# Designing a minibinder against a DUF3139 protein

How can a small protein grip a surface that mixes exposed aromatic and aliphatic side chains with charged groups and open backbone? Burying nonpolar surface is favorable, but each polar group buried alongside it gives up water and needs a new partner. That is the problem posed by this site on a DUF3139 domain-containing protein from Exiguobacterium. All the structures and binding outcomes below come from computation, not from measurement.

Target sequence: MKRRVWLTTGLLLLIGAYTLFHIDEAHKRQFLQNYLQEHHALSDSSYSSHASITQFGTMFHVTFNDEPDVMYDFFVKRRDGVMHVVYSFNLEQGHGLRDREFETVNYAILDTLFK

Starting binder, 70 residues: MIEIEASIEEFERYLLEENEDYSELVEFVIRKIREIGPDRAIMVRLKDGTLLMVVPDRKNNRVKVYIASQ

Backbone model:
Amino acid sequence: MKRRVWLTTGLLLLIGAYTLFHIDEAHKRQFLQNYLQEHHALSDSSYSSHASITQFGTMFHVTFNDEPDVMYDFFVKRRDGVMHVVYSFNLEQGHGLRDREFETVNYAILDTLFK
Amino acid sequence: MIEIEASIEEFERYLLEENEDYSELVEFVIRKIREIGPDRAIMVRLKDGTLLMVVPDRKNNRVKVYIASQ
């Protein structure tokens, strides 16, 4: 009986952690979507994205509908309650028409990336 | 996280060897290394998926490279 209660409690904690993790990813994705709309006039219907976790933060891999063979990488990281978007050069998938458009976001503050 | 220090020329050669199909983008990355300020970093994802954070030391013609362990 005590063993089954202990296992049930552990499962509920894992479910809770999983839920919080996905809520956080959704908030970061929304922030990136707002950034692309606001600063680059790119609607969320013009691209798809998927996320991965890295030591440098959450990375979103963005593929635009008009450049299906190119993947653009964006980090979204929270520091001191403030969200930051940092563009990363992606040598894995090549480069495309938008590389120079996004380059100004590449200057992440070093403190932000390490904390 | 792995930390490596190299000259800018050594780093350029490394990028070209790892990503020879994308020499134009490598040249662009190296140009950015020479342009950005000392409190900035350049983020690069290599062809094999490896993530780098590159911190320039232009005064000494060097870079400090942080490699994400995956």

In the starting model, the binder's second strand pairs with the target backbone at Phe89 and Leu91, and its second helix covers those side chains. Its third strand and both termini gather around target Phe56. Each step mutates the incumbent, the best binder so far, and is compared with it. Mutations carry forward only when the variant becomes the incumbent.

1. G37P+M43Y is predicted to boost binding and becomes the incumbent. On the binder's second strand, Met43 touches target Phe56, Phe75 and Ser88. Tyr43 keeps these, reaches Val86 and Ala108, and hydrogen-bonds to Lys77 and the Leu113 backbone. A ring tipped with a hydroxyl plausibly suits a nonpolar pocket with polar partners at its edge. Loop position 37 makes no lasting contact as glycine or proline, though an indirect contribution remains possible.

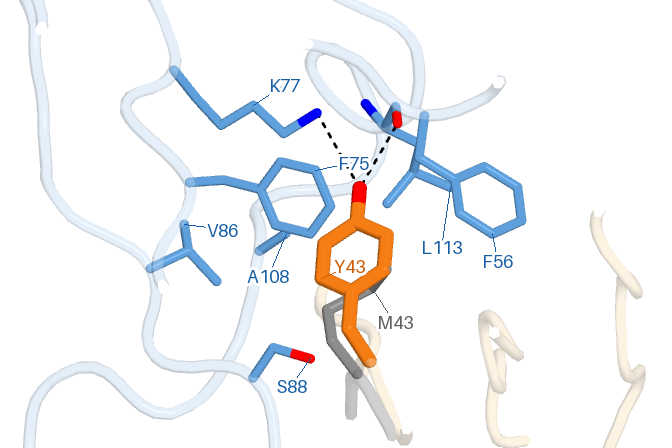
M43Y among target Phe56, Phe75, Lys77 and Leu113, with the old side chain gray, the new one orange and target residues blue. Dashes in these pictures mark polar contacts in a single prediction; only those that persist from model to model count as bonds in the text.

2. F28Y+Y43Q is expected to hurt badly. The variant cannot be placed reliably, so we reason from the old contacts. Binder Phe28, on the second helix, lies against target Phe89 and Glu103, and tyrosine adds only a hydroxyl. Gln43 can hydrogen-bond but has no ring to fill the pocket, making it the likelier cause.

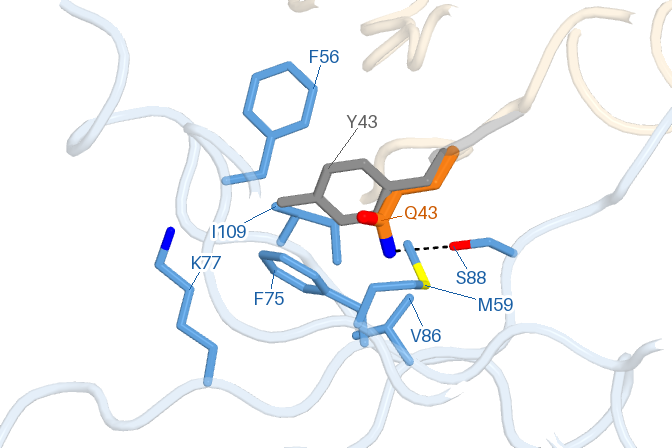
Y43Q with target Phe56, Phe75, Lys77 and Val86.

3. With V44A+L51T, binding is predicted to diminish. Binder Val44 rests against target Phe89 and Leu91, whereas alanine only grazes Ser88 and Phe89. On the third strand, Leu51 meets target Thr54, Phe56 and Met59, while threonine retains just Phe56. Both mutations shorten a side chain, so lost nonpolar burial is a reasonable explanation.

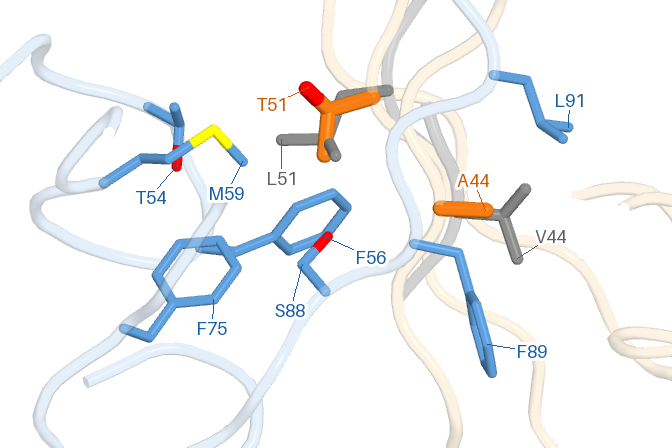
V44A and L51T near target Phe56, Met59, Phe89 and Leu91.

4. D39N+V55L is expected to help, and this variant takes over as incumbent. Binder loop residue 39 keeps its backbone hydrogen bond to target Leu110 and, as asparagine, also nestles against that residue. Third-strand residue 55 touches Leu110 before and after. Elsewhere, binder Lys32 and Pro37 engage target Tyr107. Removing a charge and enlarging a hydrophobe may both suit the leucine's surroundings, but their effects cannot be separated.

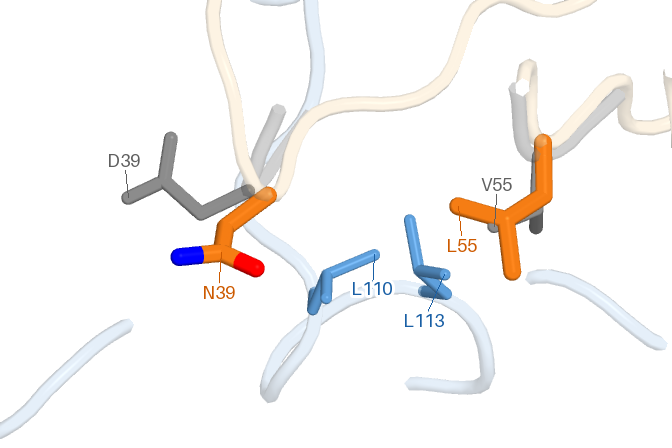
D39N and V55L beside target Leu110 and Leu113.

5. M53S+A68Y is predicted to diminish binding sharply, and no dependable complex emerges. In the incumbent, third-strand Met53 touches target Phe56, Leu113 and Phe114, while Ala68, near the binder's C terminus, sits against target Gln55 and Phe56. Serine removes bulk and tyrosine adds it. Crowding at 68 is one possibility, but this pair alone cannot settle the cause.

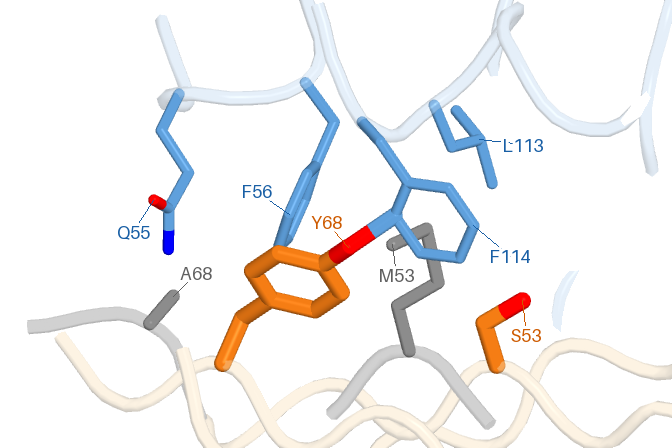
M53S and A68Y with target Gln55, Phe56, Leu113 and Phe114.

6. Y43I+R45T is expected to hurt severely, leaving the binding geometry uncertain. Isoleucine lacks the reach and hydroxyl of Tyr43. Further along the same binder strand, Arg45 forms a salt bridge with target Asp73 and lies along Asn90 and Glu92, an acidic neighborhood that threonine cannot complement. Both new residues favor strands, but that preference appears insufficient here.

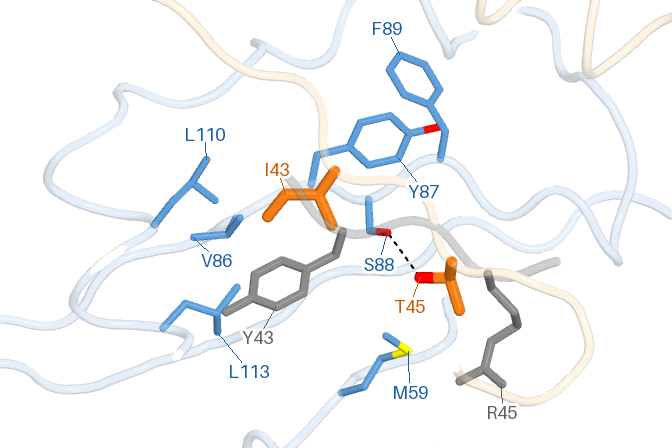
Y43I and R45T near target Val86, Ser88, Phe89 and Leu113.

7. For R31E+L51H, the prediction is greatly diminished binding. Helical Arg31 of the binder forms a salt bridge with target Glu103 in the incumbent, while Glu31 finds no lasting partner. His51 keeps leucine's neighbors, target Thr54, Phe56 and Met59, and binder Tyr43 loses its bond to target Lys77. The charge reversal and a polar ring in a largely nonpolar spot could each be costly.

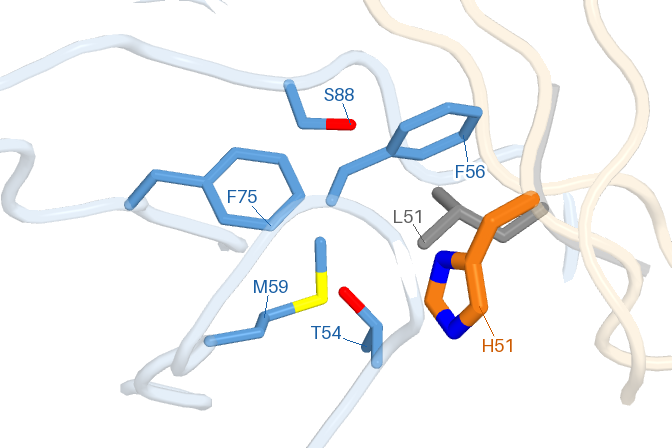
L51H among target Thr54, Phe56 and Met59.

8. L52F+M53D is expected to hurt a great deal. Binder position 52 only brushes target Phe56 with either side chain. Asp53 keeps Phe56 but gives up Leu113 and Phe114, and binder Asn39 loses its hold on target Leu110. A carboxylate amid nonpolar residues probably pays heavily for shedding water.

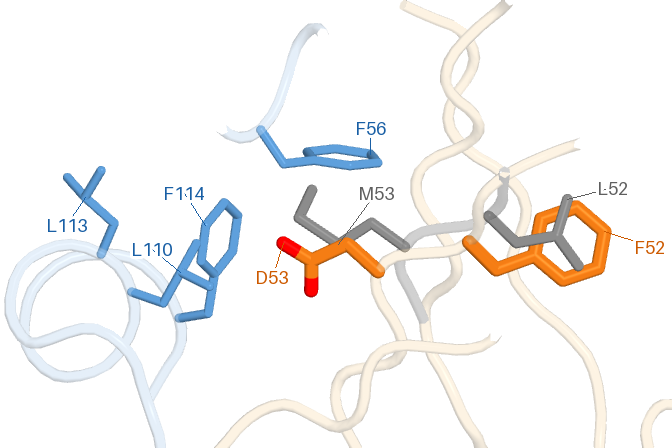
L52F and M53D with target Phe56, Leu110, Leu113 and Phe114.

9. A41H+G49H is predicted to diminish binding substantially. Second-strand Ala41 makes a backbone hydrogen bond with target Ala108 and touches Leu113. Histidine keeps that bond and adds another, but trades Leu113 for Ala108 and Leu110. Third-strand His49 hydrogen-bonds to target Glu92, which glycine hardly reaches. These gains do not explain the outcome, although strain from fitting larger residues might.

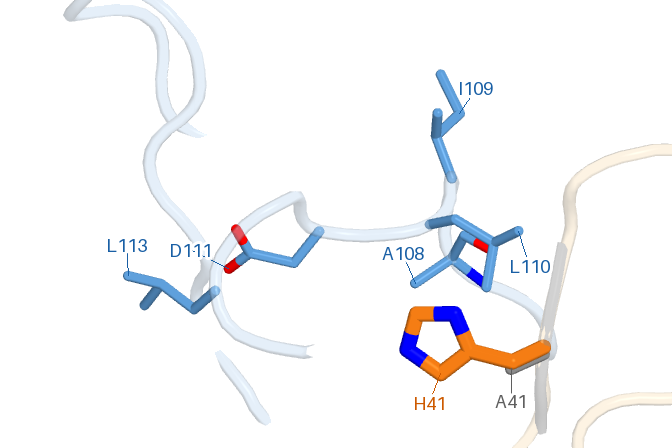
A41H beside target Ala108, Leu110 and Leu113.

10. A41S+R45A is expected to hurt considerably. Both binder positions keep their backbone hydrogen bonds, but Ser41 loses target Leu113, and Ala45 loses the Asp73 salt bridge and the Glu92 contact. Binder Tyr43 also drops its hydrogen bonds to target Lys77 and Leu113. Strand pairing seems to need support from the side chains around it.

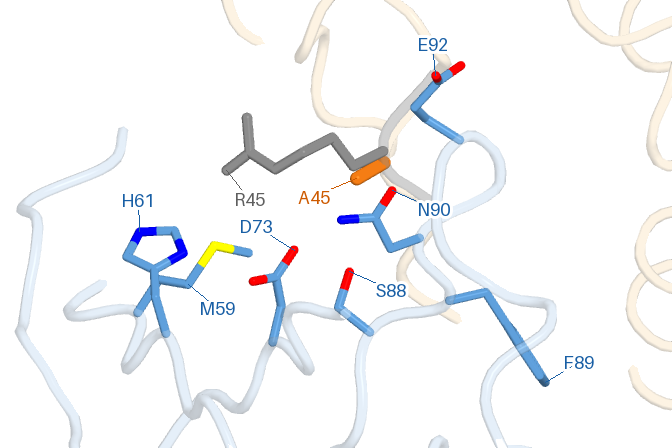
R45A with target Asp73, Asn90 and Glu92.

11. Binding is predicted to diminish with Y22K+P37L. Binder loop residue Tyr22 lies against target Leu91 and Gly94, whereas lysine hydrogen-bonds to their backbone and touches His95. Leu37 loses proline's contact with target Tyr107. Exposed hydrogen bonds compete with water and may not repay that loss, or the loss of proline's rigidity.

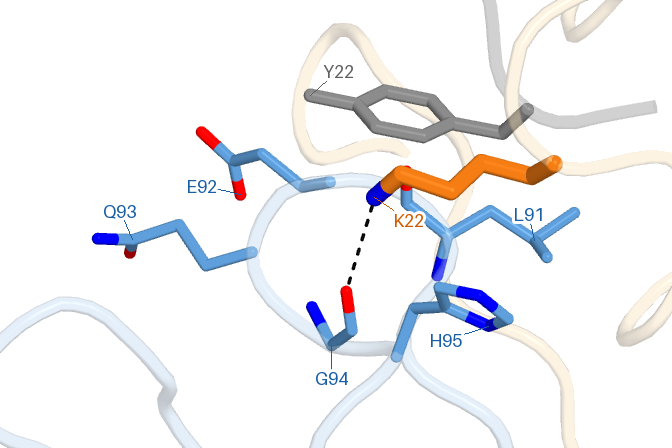
Y22K near target Leu91, Gly94 and His95.

12. L51E+Y66K is expected to hurt markedly. Glu51 leaves target Met59 and hydrogen-bonds to the Gln55 backbone. On the fourth strand, Lys66 keeps tyrosine's partners, target Phe56 and Phe114, and forms a salt bridge with Asp111, but also approaches positively charged Lys115. The binder sits differently on the target, suggesting that these charges fit the original nonpolar interface poorly.

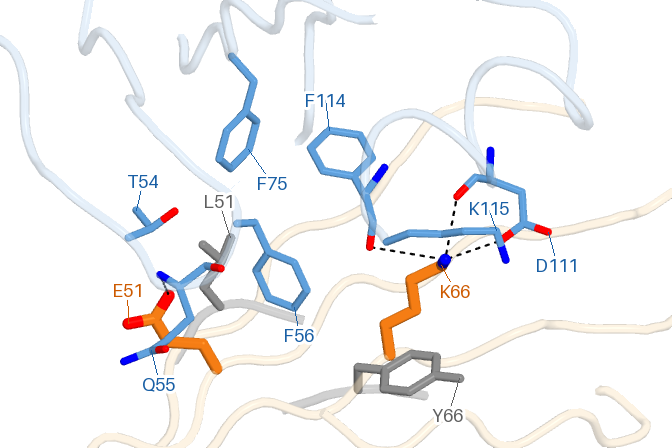
L51E and Y66K with target Gln55, Phe56, Asp111, Phe114 and Lys115.

13. K32G+R45L is predicted to diminish binding steeply, with no trustworthy placement of the binder. Its Lys32 normally lies along target Phe89, Asn106 and Tyr107. Glycine removes that side chain and may loosen the helix, while Leu45 offers target Asp73 no countercharge. Either change could account for the result.

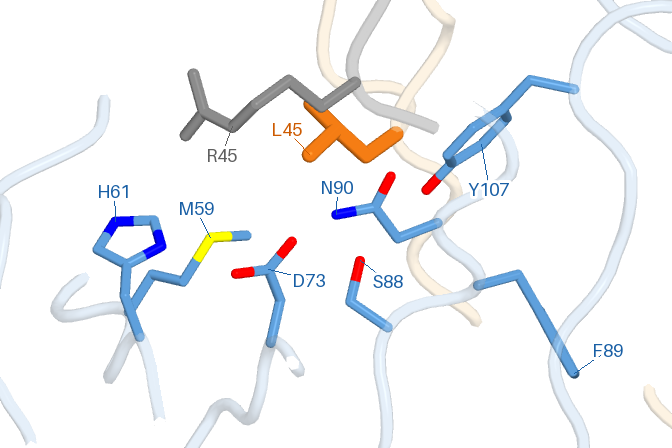
R45L near target Asp73, Phe89 and Asn90.

14. A41Y+R45Y is expected to hurt greatly, and the complex is too uncertain to interpret. Tyr41 brings a large ring to where alanine fits against target Leu113, while Tyr45 cannot form a salt bridge with target Asp73. Tyrosine's usefulness presumably depends on having the right pocket.

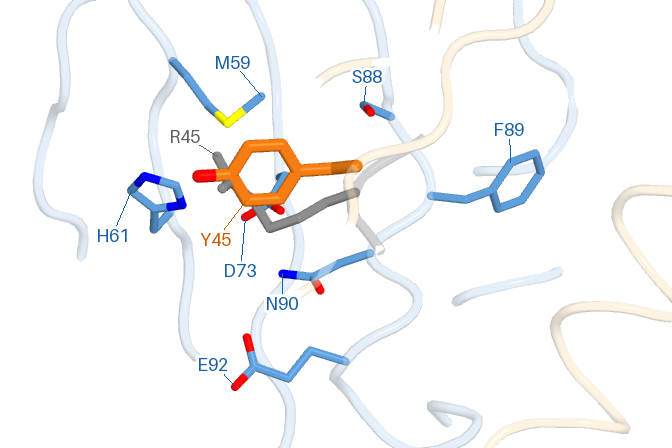
R45Y with target His61, Asp73, Asn90 and Glu92.

15. V29F+Y43M is predicted to diminish binding strongly, and the binder finds no reliable position. Helical Val29 already touches target Phe89, so phenylalanine may crowd it. Restoring Met43 removes the hydroxyl that engages target Lys77 and Leu113. The starting binder docks with methionine there, which suggests that Phe29 shares responsibility.

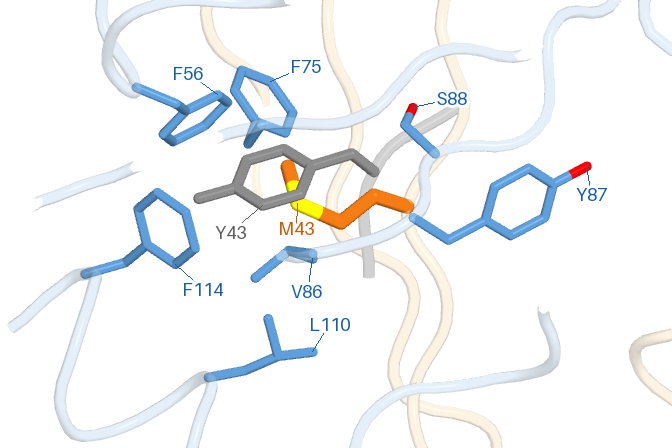
Y43M among target Phe56, Phe75 and Val86.

16. P37K+A41R is expected to hurt heavily. Lys37 gives up proline's contact with target Tyr107. Arg41 touches target Leu110 but loses Leu113 and the backbone hydrogen bond to Ala108. A long, charged side chain may pry this end of the binder strand away.

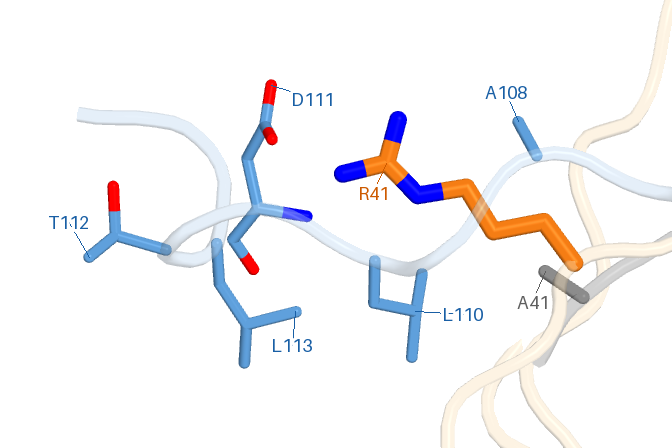
A41R near target Ala108, Leu110 and Leu113.

17. Y22Q+F28H is predicted to leave binding essentially unchanged, so the incumbent stays. Gln22 replaces tyrosine's contacts with a hydrogen bond to the backbone of target Leu91. His28 still meets target Phe89, with Arg100 replacing Glu103 as a neighbor. These binder positions appear to tolerate some polarity, unless the two effects cancel.

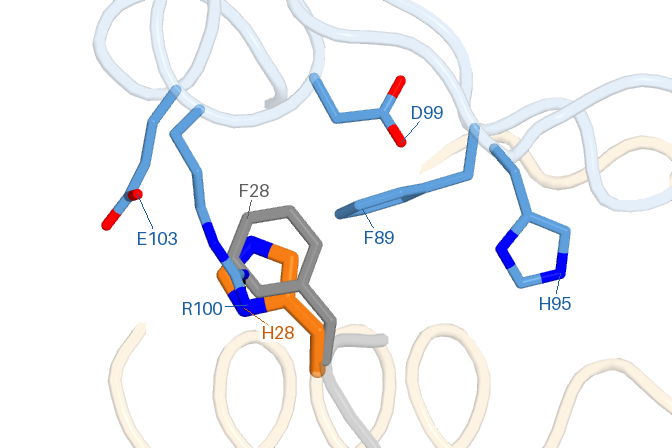
F28H beside target Phe89, Arg100 and Glu103.

18. I42L+M53S is predicted to boost binding and becomes the incumbent. Second-strand Leu42 keeps isoleucine's partners, target Phe89 and Tyr107. Ser53 retains target Phe56 and Leu113 but loses Phe114, while binder Tyr43 and Tyr66 gain packing against Leu113. A small, uncharged residue may let its neighbors settle closer, though neither mutation is isolated. Because M53S is tolerated here, suspicion for step 5 shifts toward A68Y.

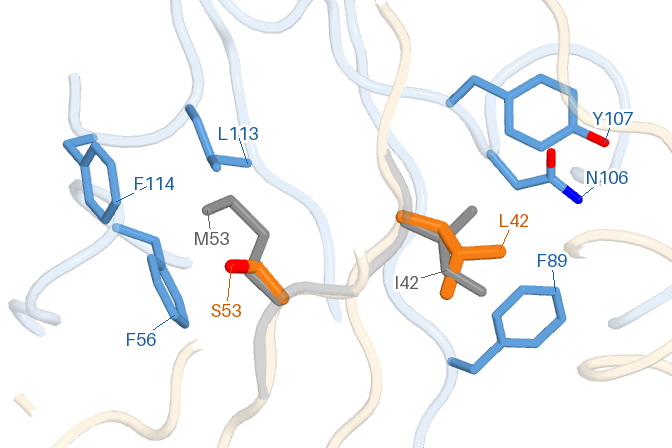
I42L and M53S with target Phe56, Phe89, Tyr107 and Leu113.

19. V44A+A68Y is expected to hurt badly and yields no credible docking arrangement. Ala44 probably leaves a gap beside target Phe89 and Leu91, while Tyr68 may crowd target Gln55 and Phe56. Each mutation has appeared in an earlier unfavorable pair, which fits these readings without proving either.

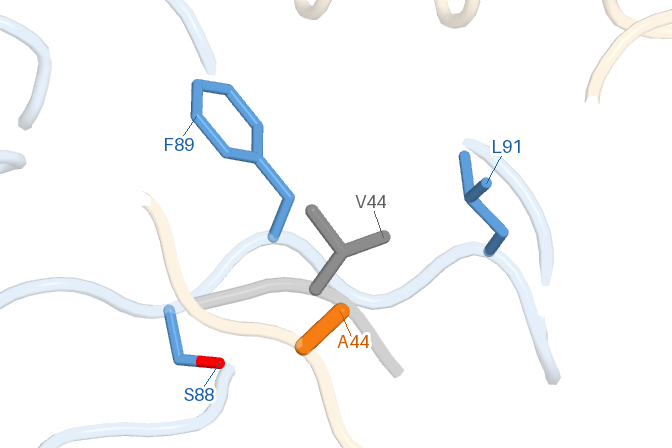
V44A with target Ser88, Phe89 and Leu91, the variant overlaid on the earlier design's pose.

The best design overall comes from step 18 and carries G37P+D39N+I42L+M43Y+M53S+V55L. It is predicted to bind far better than the starting design, with a confidently modelled interface.

Final sequence: MIEIEASIEEFERYLLEENEDYSELVEFVIRKIREIPPNRALYVRLKDGTLLSVLPDRKNNRVKVYIASQ

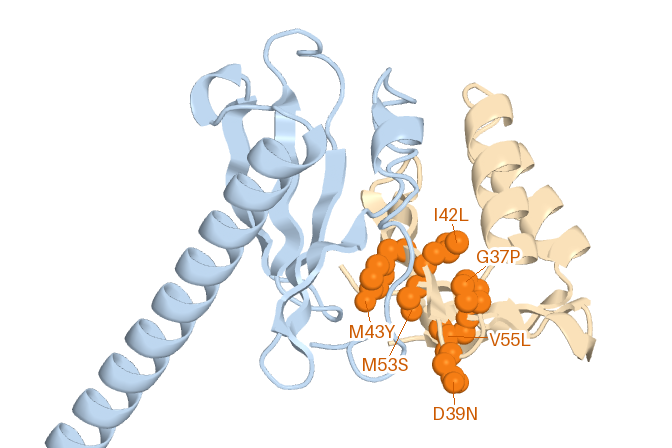
The final complex, with the target pale blue, the binder pale orange and side chains that differ from the start as orange spheres.

What does this target want? Since every mutation comes in a pair, the preferences are inferences. The predictions favor a binder strand that hydrogen-bonds to the target backbone at Ala108, Phe89 and Leu91. Along it, they favor a small alanine at 41, branched hydrophobes at 42 and 44 against target Phe89, tyrosine at 43 to fill the pocket and reach target Lys77, and arginine at 45 for target Asp73.

Around that strand, they favor keeping binder Val29 and Lys32 over target Phe89, Pro37 against Tyr107, and Asn39 and Leu55 beside Leu110. Near target Phe56, they favor Leu51, Tyr66, a small residue at 68 and an uncharged one at 53, where serine suffices. Binder positions 22 and 28 seem more forgiving. The changes to avoid are added bulk at 41 or 68, trimming 44, replacing Tyr43 or Arg45, and placing charges against the target's nonpolar patch, even when they bring new hydrogen bonds.